Mutations in an antibody Fv against an ACT domain-containing protein

The target is an ACT domain-containing protein from Armatimonadota, possibly one domain of a longer chain. ACT domains are small regulatory modules that often bind amino acids. The binder is an antibody Fv made of a VH and a VL chain.

Target sequence: MTEITLPRRVVLLETDERAGLVAELTVVCAAEGISLEITTGSGHVLLTFAADDRTVERLRPGLESVPGVGRVRFYQVLPRRAPSVTPPF

Starting design, VH then VL: VH: EVQLVESGGGVVQPGGSLRLSCAASGFTFSDADSSWIRQAPGKGLEWVSGIFYGDRHKYYRDSVKGRFTISRDNSRKTLYLQMNSLRAEDTAVYYCARTDERIPDSDALAYWGQGTTVTVSS VL: DIVMTQTPLSLPVTPGEPASISCRSNQDNEELKRLFEVEWYLQKPGQSPRLLIYKASNRYSGVPDRFSGSGAGTDFTLRISRVEAEDVGVYYCMQSLLTPITFGQGTKVDIK

Predicted structure:
Amino acid sequence: MTEITLPRRVVLLETDERAGLVAELTVVCAAEGISLEITTGSGHVLLTFAADDRTVERLRPGLESVPGVGRVRFYQVLPRRAPSVTPPF
Amino acid sequence: EVQLVESGGGVVQPGGSLRLSCAASGFTFSDADSSWIRQAPGKGLEWVSGIFYGDRHKYYRDSVKGRFTISRDNSRKTLYLQMNSLRAEDTAVYYCARTDERIPDSDALAYWGQGTTVTVSS
Amino acid sequence: DIVMTQTPLSLPVTPGEPASISCRSNQDNEELKRLFEVEWYLQKPGQSPRLLIYKASNRYSGVPDRFSGSGAGTDFTLRISRVEAEDVGVYYCMQSLLTPITFGQGTKVDIK
Repeated sequence: MTEITLPRRVVLLETDERAGLVAELTVVCAAEGISLEITTGSGHVLLTFAADDRTVERLRPGLESVPGVGRVRFYQVLPRRAPSVTPPF
Repeated sequence: EVQLVESGGGVVQPGGSLRLSCAASGFTFSDADSSWIRQAPGKGLEWVSGIFYGDRHKYYRDSVKGRFTISRDNSRKTLYLQMNSLRAEDTAVYYCARTDERIPDSDALAYWGQGTTVTVSS
Repeated sequence: DIVMTQTPLSLPVTPGEPASISCRSNQDNEELKRLFEVEWYLQKPGQSPRLLIYKASNRYSGVPDRFSGSGAGTDFTLRISRVEAEDVGVYYCMQSLLTPITFGQGTKVDIK
């Protein structure tokens, strides 16, 4: 089989600004072994990672259950190919 | 066949209270995210409040936070907006609206009621 | 709060001609811009709003194919290929990416 590229996922969470909330989200994601980028803003958190559908479905209830988390929306972003000077993968 | 009907509007003095109701028919009410949207005379649409994932997450525009409460009674298929401490700037036609469950992962407001008028005046 | 700005605010048209309405957000975060999608609504005189387009480009059930939506990021467009008399009313774009949910100011489409 050739190399498989997992879809890039973005999760947008509307959140309280409670201390420790980001750390709890990180723990939920770490349980699935994903390489995670986190961006925070006023009242929201963005999580970016590569994962298949099964991993996303395992993550969903854990993220939704963190106290202070409101709406959680999952997006799939198509990979963007960069011009090749240094391979991004 | 999907219908939303608002009621409970009226004329009230500043500081007064009203409870708006939005009765639903023709679909499974408990699964649909719903919102209240208002329109002041001669003005555009303004989102007031929303209820998401059943009744787990309730959101409000800042100008009504602490004064308005959104709620839902699934046995009566009815959405409510309790409005307290009303101000002149709350004068508007109030619509209830909900998503269409056939559109996955969408917040699009596919169903709207006819609106109920709230007038806050001295 | 995310501000949605529509242009033009008033759009007189002749039946049979095309019409185009722009909607732009003030969102400048690169990750949020990629997630941004809008809905389009028509409010005919004396009526409640009606959903036309969801997720920027999808026509809702029962919406005539003369209506189309396009755009991504911060810039979105509603197009009417041939305006009909019953298309008169006020058009609104909406974002629901973050609360509070916000609408554009509206574009009033009228027959000349």

Residues are counted sequentially along each chain as shown. Every structure and every outcome below is computed, not measured, so whether any of these designs really binds is unknown.

The site lies mainly on neighboring target strands. Target V10, L12 and L46 offer a greasy surface, with E14 and H44 beside it. Next to these runs the stretch from G70 to Y75, where R71 and R73 bring positive charge. In the starting design, VH mostly faces the arginine stretch and VL mostly covers the greasy surface. This is the first working design, and each variant is compared with the working design of its moment.

1. VH Y59, in CDR-H2, lies against target R71 and its side chain hydrogen-bonds to the R71 backbone. VL L32, in CDR-L1, rests on target L12 and L46. What happens with Y59K in VH and L32V in VL together?
Prediction: predicted affinity is lower, and the working design stays as it is. The model does not settle on a placement for this variant, so no new contacts can be read. Lysine brings positive charge towards R71, a likely handicap, but the two mutations are not separated.

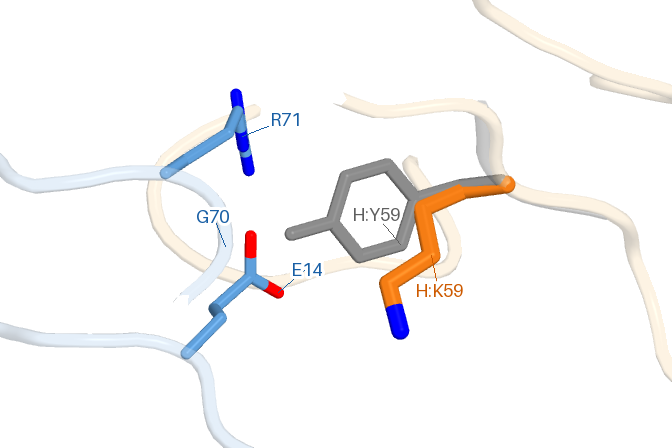
VH Y59K, with the old side chain in gray, the new one in orange and target residues E14, G70 and R71 in blue, the variant laid onto the earlier pose. These views use one predicted model apiece and draw its polar contacts as dashes; only those that persist from model to model count as bonds in the text.

2. VH Y59 is as before. VH D107, in CDR-H3, forms salt bridges with target R71 and R73. VL L97, in CDR-L3, touches target L12 and hydrogen-bonds through its backbone to R73. Do Y59W and D107Y in VH, with L97D in VL, help or hurt?
Prediction: neutral, so nothing is carried forward. The binder sits elsewhere on the target: W59 lies on Q76 and L78, Y107 meets L78, P79 and R80, and D97 pairs with R80. New contacts probably offset the lost ones, which says little about the original site.

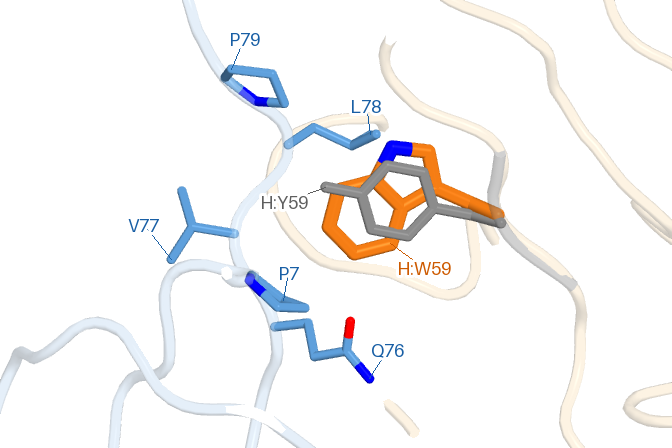
VH Y59W with target residues P7, Q76, V77, L78 and P79, the old binder laid onto the new pose.

3. VH H57, in CDR-H2, sits on target G70. VL L35, in CDR-L1, covers target V10 and Y75, and VL S96, in CDR-L3, hydrogen-bonds through its backbone to R71 and R73. Is the combination of H57Y in VH with L35E and S96D in VL favored?
Prediction: the calculation sees no real difference, and the working design is unchanged. The binder again moves. Y57 reaches P7 and P79 and hydrogen-bonds to the T5 backbone, while E35 and D96 make only marginal contact with R80 and L78. An acid suits a greasy patch poorly, which may be why the original placement is not kept.

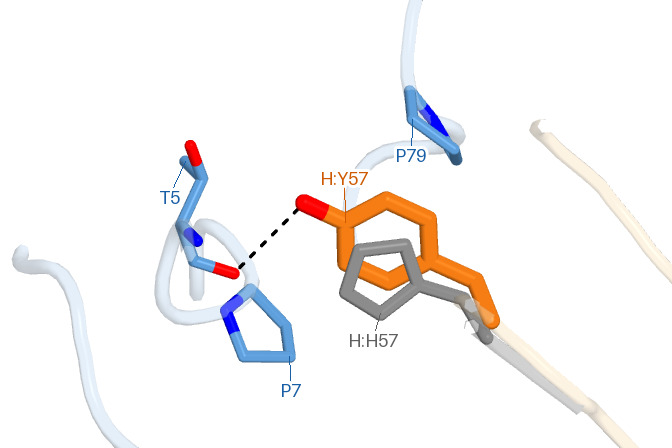
VH H57Y with target residues T5, P7 and P79, the old binder laid onto the new pose.

4. Three contacts already described are altered at once: VH Y59 on target R71, VL L32 on L12 and L46, and the VL S96 backbone bonds to R71 and R73. How does the variant with Y59T in VH and L32Y and S96F in VL fare?
Prediction: it is disfavored by the calculation and set aside. No dependable placement emerges, so the new contacts are unknown. Threonine lacks the ring that tyrosine lays on R71, which may contribute, but the blame cannot be divided among three mutations.

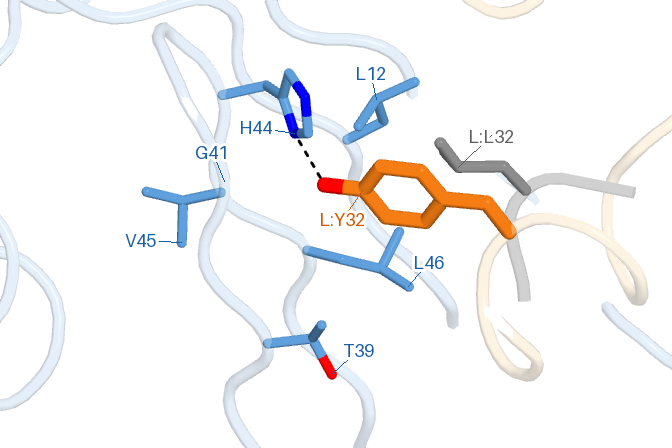
VL L32Y with target residues L12, T39, G41, H44, V45 and L46.

5. VL L98, in CDR-L3, touches target L12, E14 and H44, while VH Y59 still holds R71. What do Y59N in VH and L98D in VL do together?
Prediction: deleterious, and the working design stands. The modelled placement is again too uncertain to read. Aspartate puts a negative charge where leucine met greasy L12 and acidic E14, a plausible source of trouble, though Y59N may share in it.

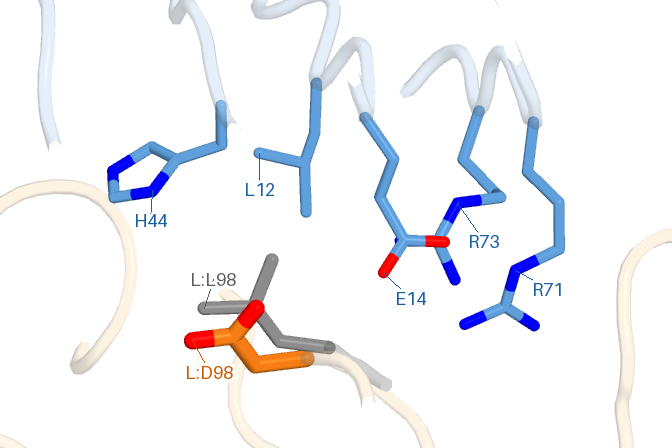
VL L98D with target residues L12, E14, H44, R71 and R73, the variant laid onto the earlier pose.

6. VH H57 rests on target G70, and VL L35 on V10 and Y75. Does the interface tolerate H57N in VH with L35M in VL?
Prediction: the modelled interface deteriorates, so neither mutation is kept. There is no reliable placement to inspect. Methionine is still greasy, so polarity alone does not explain the result at VL 35, and the contacts do not show which mutation matters.

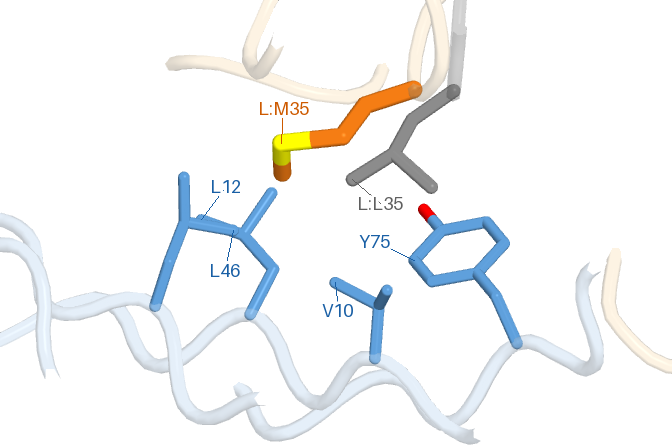
VL L35M with target residues V10, L12, L46 and Y75, the variant laid onto the earlier pose.

7. VL R34, in CDR-L1, sits close to target R80, so two positive charges face each other. What follows from the single mutation R34W in VL?
Prediction: predicted affinity is much higher, and R34W joins the working design. W34 itself makes no steady contact with the target in this model. Relief from the clash of like charges is a reasonable inference, but the contacts do not account for the full size of the gain.

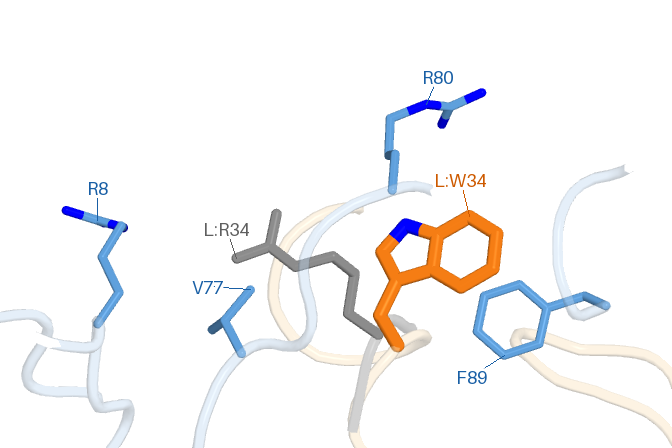
VL R34W with target residues R8, V77, R80 and F89.

8. In the new working design, VH Y53, in CDR-H2, touches target E64 and R71, and its side chain hydrogen-bonds to the V72 backbone. VL E31, in CDR-L1, lies on T39 and L46 and hydrogen-bonds to T39. Do Y53D in VH and E31R in VL improve on this?
Prediction: yes, the predicted effect is positive, and both mutations are carried forward. The pose shifts. R31 forms a salt bridge with target E37, hydrogen-bonds to T48 and keeps L46, while D53 only grazes R71. VH H57 now reaches R71 as well. The new charge pair at R31 probably helps, but Y53D is not tested apart from it.

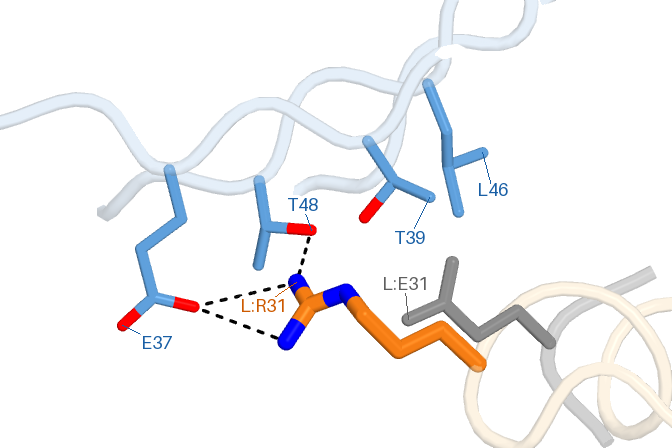
VL E31R with target residues E37, T39, L46 and T48.

9. VL L98 still covers target L12, E14 and H44. Is the single mutation L98K in VL beneficial here?
Prediction: no, predicted affinity is lower, and L98 remains. K98 has only loose contact with E14, S42, H44 and R71. VH Y59 gains a hydrogen bond to E14 and VH D105 a salt bridge with R60, but VH H57 loses R71 and the VL L97 backbone loses R73. Giving up leucine's greasy contact with L12 is a likely cost in this background.

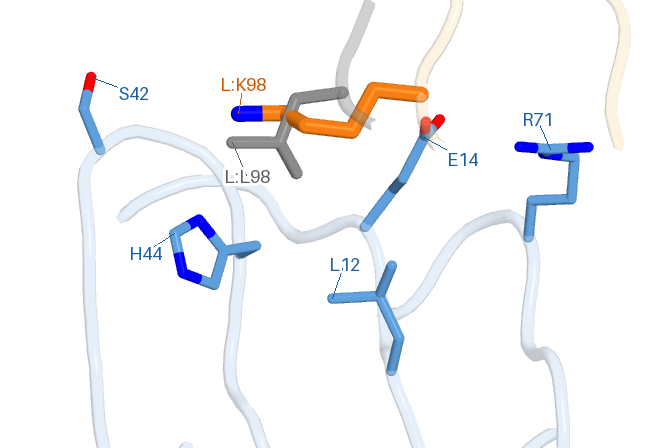
VL L98K with target residues L12, E14, S42, H44 and R71.

10. VH S34, in CDR-H1, has no steady target contact. VH H57 lies on target G70 and R71, and the VL S96 backbone hydrogen-bonds to R73. What is the effect of S34M and H57Y in VH with S96D in VL?
Prediction: strongly negative, so the working design does not change. Yet Y57 keeps G70 and R71 and adds a side-chain hydrogen bond to the G70 backbone, and D96 keeps its backbone bond. The only listed loss is VL L98 against E14. These contacts do not explain so large a drop.

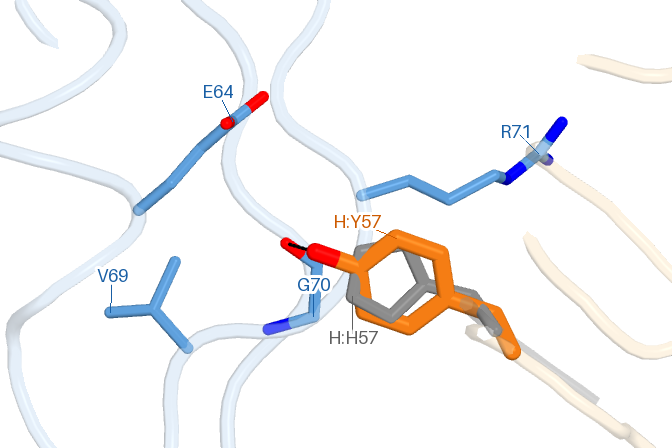
VH H57Y with target residues E64, V69, G70 and R71.

11. VH Y59 holds target R71 by contact and by its hydrogen bond to the R71 backbone. VL S57, in CDR-L2, has no steady target contact. Does the calculation favor Y59E in VH with S57T in VL?
Prediction: it disfavors the pair heavily, and both are dropped. E59 makes no steady contact, T57 stays uninvolved, and the pose shifts so that VL L98 leaves L12 and H44. VL W34 does gain F89. Losing the tyrosine's hold on R71 may be part of the cause in this background.

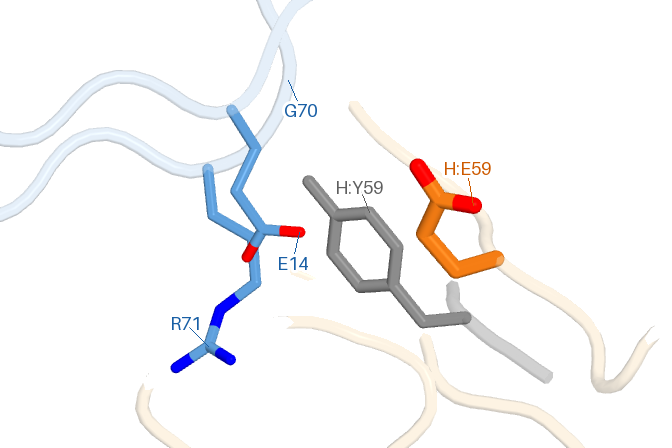
VH Y59E with target residues E14, G70 and R71.

12. Can a larger aromatic replace the tyrosine at the same spot? The variant is Y59W in VH alone, against the same R71 contacts.
Prediction: predicted affinity is far lower, and Y59 stays. W59 lies on target G70 instead of R71, and VH H57 also leaves R71. VL W34 gains P87 and the VL S96 backbone gains R71, without rescuing the score. Tryptophan is bulkier than tyrosine and may not fit here without shifting the binder.

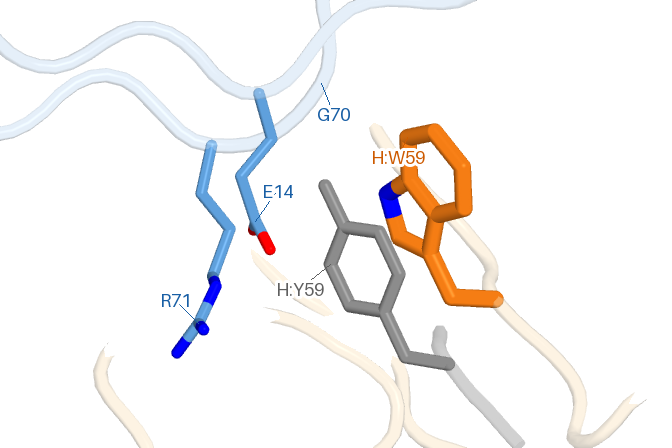
VH Y59W with target residues E14, G70 and R71.

13. VH Y59 and VL L98 keep the roles just described, and VL F36, in CDR-L1, has no steady target contact. How does a variant with Y59S in VH and F36L and L98K in VL compare?
Prediction: the modelled interface improves, and all three mutations enter the working design. S59 and L36 make no steady contact, and K98 only skims its neighbors. The pose shifts: VH D33 forms a salt bridge with target R73, and the D53 side chain hydrogen-bonds to the V72 backbone, though it also nears acidic E64. The VL S96 and L97 backbones lose R73. The new acid–arginine pair may outweigh these losses, but no single mutation earns the credit.

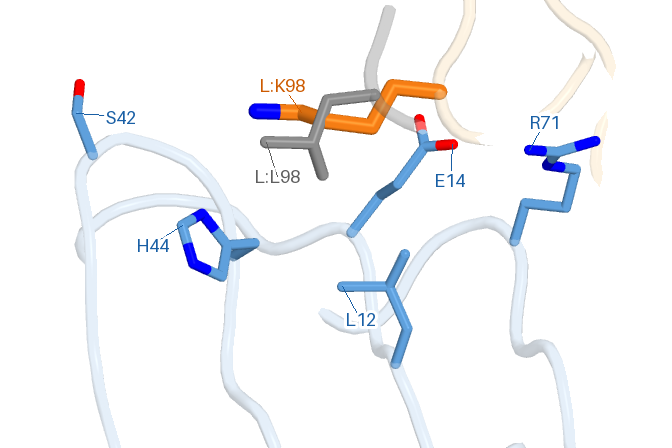
VL L98K with target residues L12, E14, S42, H44 and R71.

14. VL E37, in CDR-L1, has no steady contact with the target. What does shortening it by E37D in VL do?
Prediction: essentially nothing; the mutation is neutral and is not adopted. D37 makes no steady contact either. Charge is kept and only length changes, which fits the flat result.

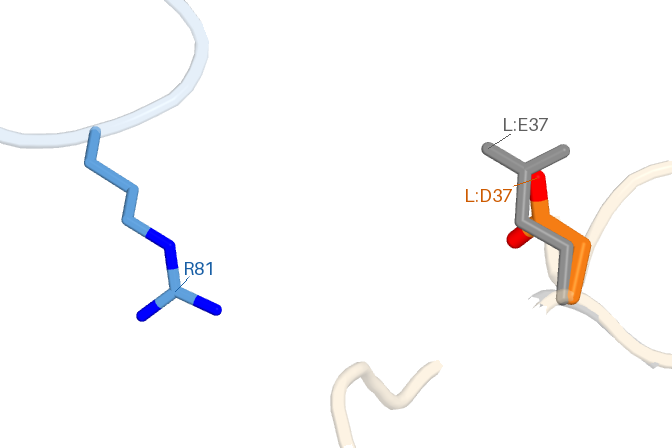
VL E37D with target residue R81.

15. VH F52, in CDR-H2, lays its ring against target R71. Can the polar F52N in VH take over?
Prediction: it is predicted to be deleterious, so F52 is retained. N52 has no steady contact. VH D53 loses both the V72 backbone and its salt bridge with R73, and the VH R56 side chain loses the E64 backbone. Asparagine is smaller and has no aromatic ring, so it probably supports this part of the loop less well.

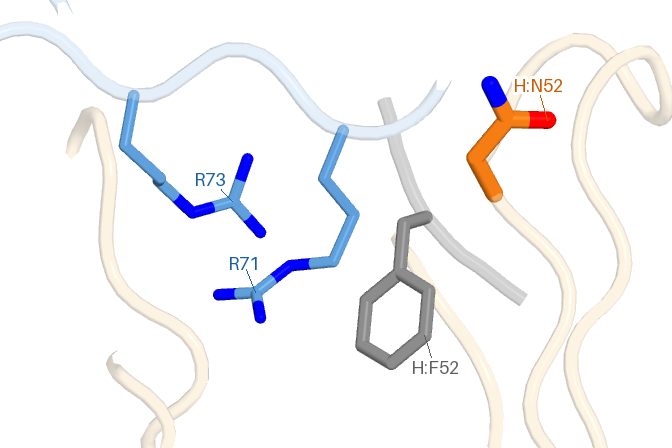
VH F52N with target residues R71 and R73.

16. VH D33, in CDR-H1, pairs with target R73. VL R31 touches T39, L46, P88 and F89, and its side chain hydrogen-bonds to the P88 backbone. What if D33T in VH and R31V in VL remove both charges?
Prediction: the effect is negative, and both charged residues stay. T33 makes no steady contact. V31 keeps L46, P88 and F89 but loses T39 and the hydrogen bond. Loss of the charge pair with R73 is a likely factor, though the two mutations are not separated.

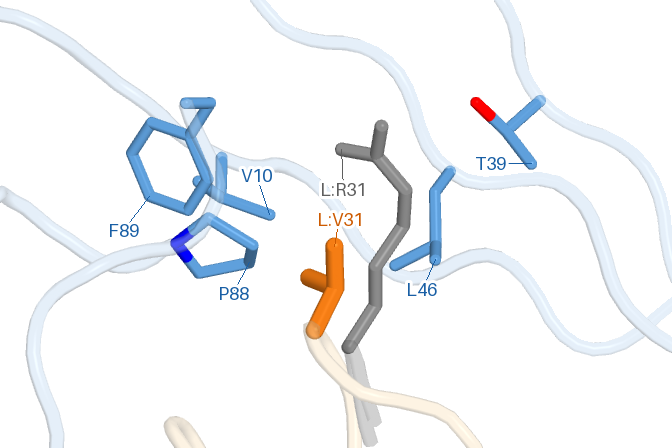
VL R31V with target residues V10, T39, L46, P88 and F89.

17. In this pose VL W34 lies among target V77, V85, P87, P88 and F89. VL T99, in CDR-L3, touches E14 and R71 and hydrogen-bonds to E14 through both backbone and side chain. Do W34E and T99S in VL preserve the interface?
Prediction: no, predicted affinity is much lower, and the working design holds. E34 has no steady contact, whereas S99 keeps both hydrogen bonds to E14. VH D33 and D53 lose R73, and VH R56 loses its salt bridge with E64. A charged glutamate is a poor match for a greasy pocket, which probably matters most, although T99S is not tested alone.

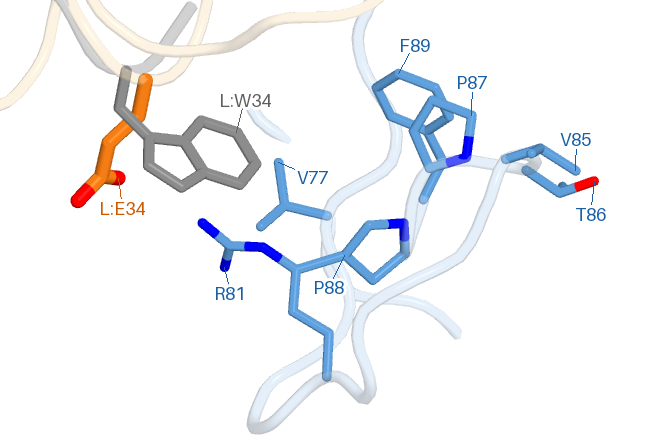
VL W34E with target residues V77, R81, V85, T86, P87, P88 and F89.

The best design overall is the variant from paragraph 13. It carries Y53D and Y59S in VH, and E31R, R34W, F36L and L98K in VL. Its predicted affinity is far higher than that of the starting design.

Final design, VH then VL: VH: EVQLVESGGGVVQPGGSLRLSCAASGFTFSDADSSWIRQAPGKGLEWVSGIFDGDRHKSYRDSVKGRFTISRDNSRKTLYLQMNSLRAEDTAVYYCARTDERIPDSDALAYWGQGTTVTVSS VL: DIVMTQTPLSLPVTPGEPASISCRSNQDNERLKWLLEVEWYLQKPGQSPRLLIYKASNRYSGVPDRFSGSGAGTDFTLRISRVEAEDVGVYYCMQSLKTPITFGQGTKVDIK

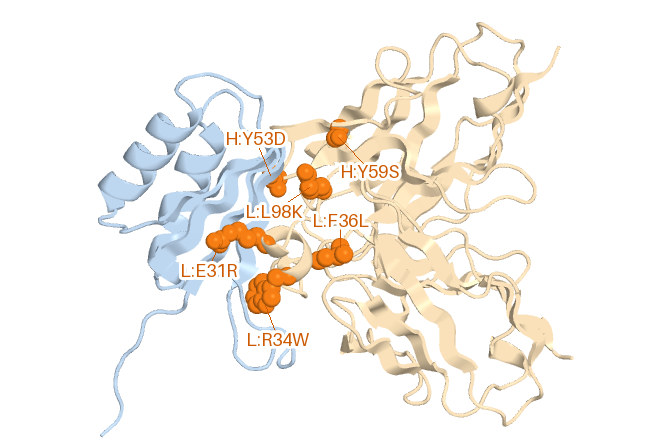
The whole final complex, with the target in pale blue, the binder in pale orange and the side chains that differ from the start as orange spheres.

What this target wants from a binder

The clearest preference in the predictions is for a large aromatic at VL 34. Tryptophan there is favored over arginine, which faces target R80, and in the final pose it fills the greasy area formed by V77, V85, P87, P88 and F89. Glutamate looks like a poor choice, though it was tried only alongside T99S.

Target R71 and R73 favor acids from VH. In the final model D33 and D53 pair with R73, and D107 with both arginines. F52 should stay aromatic against R71, since asparagine alone is disfavored. At VL 31, arginine is favored in combination, reaching the P88 backbone while covering L46 and F89.

Greasy target V10, L12 and L46 are covered by leucines at VL 32, 35 and 97. No replacement at these positions brings a predicted gain, but all were tested in combinations. VL T99 suits E14, and serine can keep its hydrogen bonds.

Two positions depend on their surroundings. At VH 59, tryptophan alone is strongly disfavored, and lysine, threonine, asparagine and glutamate appear only in losing combinations, yet serine is accepted together with F36L and L98K. Likewise, L98K is unfavorable alone but part of that improved trio. The predictions therefore favor testing these changes together, and avoiding positive charge near R80, acids against the greasy surface and the loss of acids facing R71 and R73.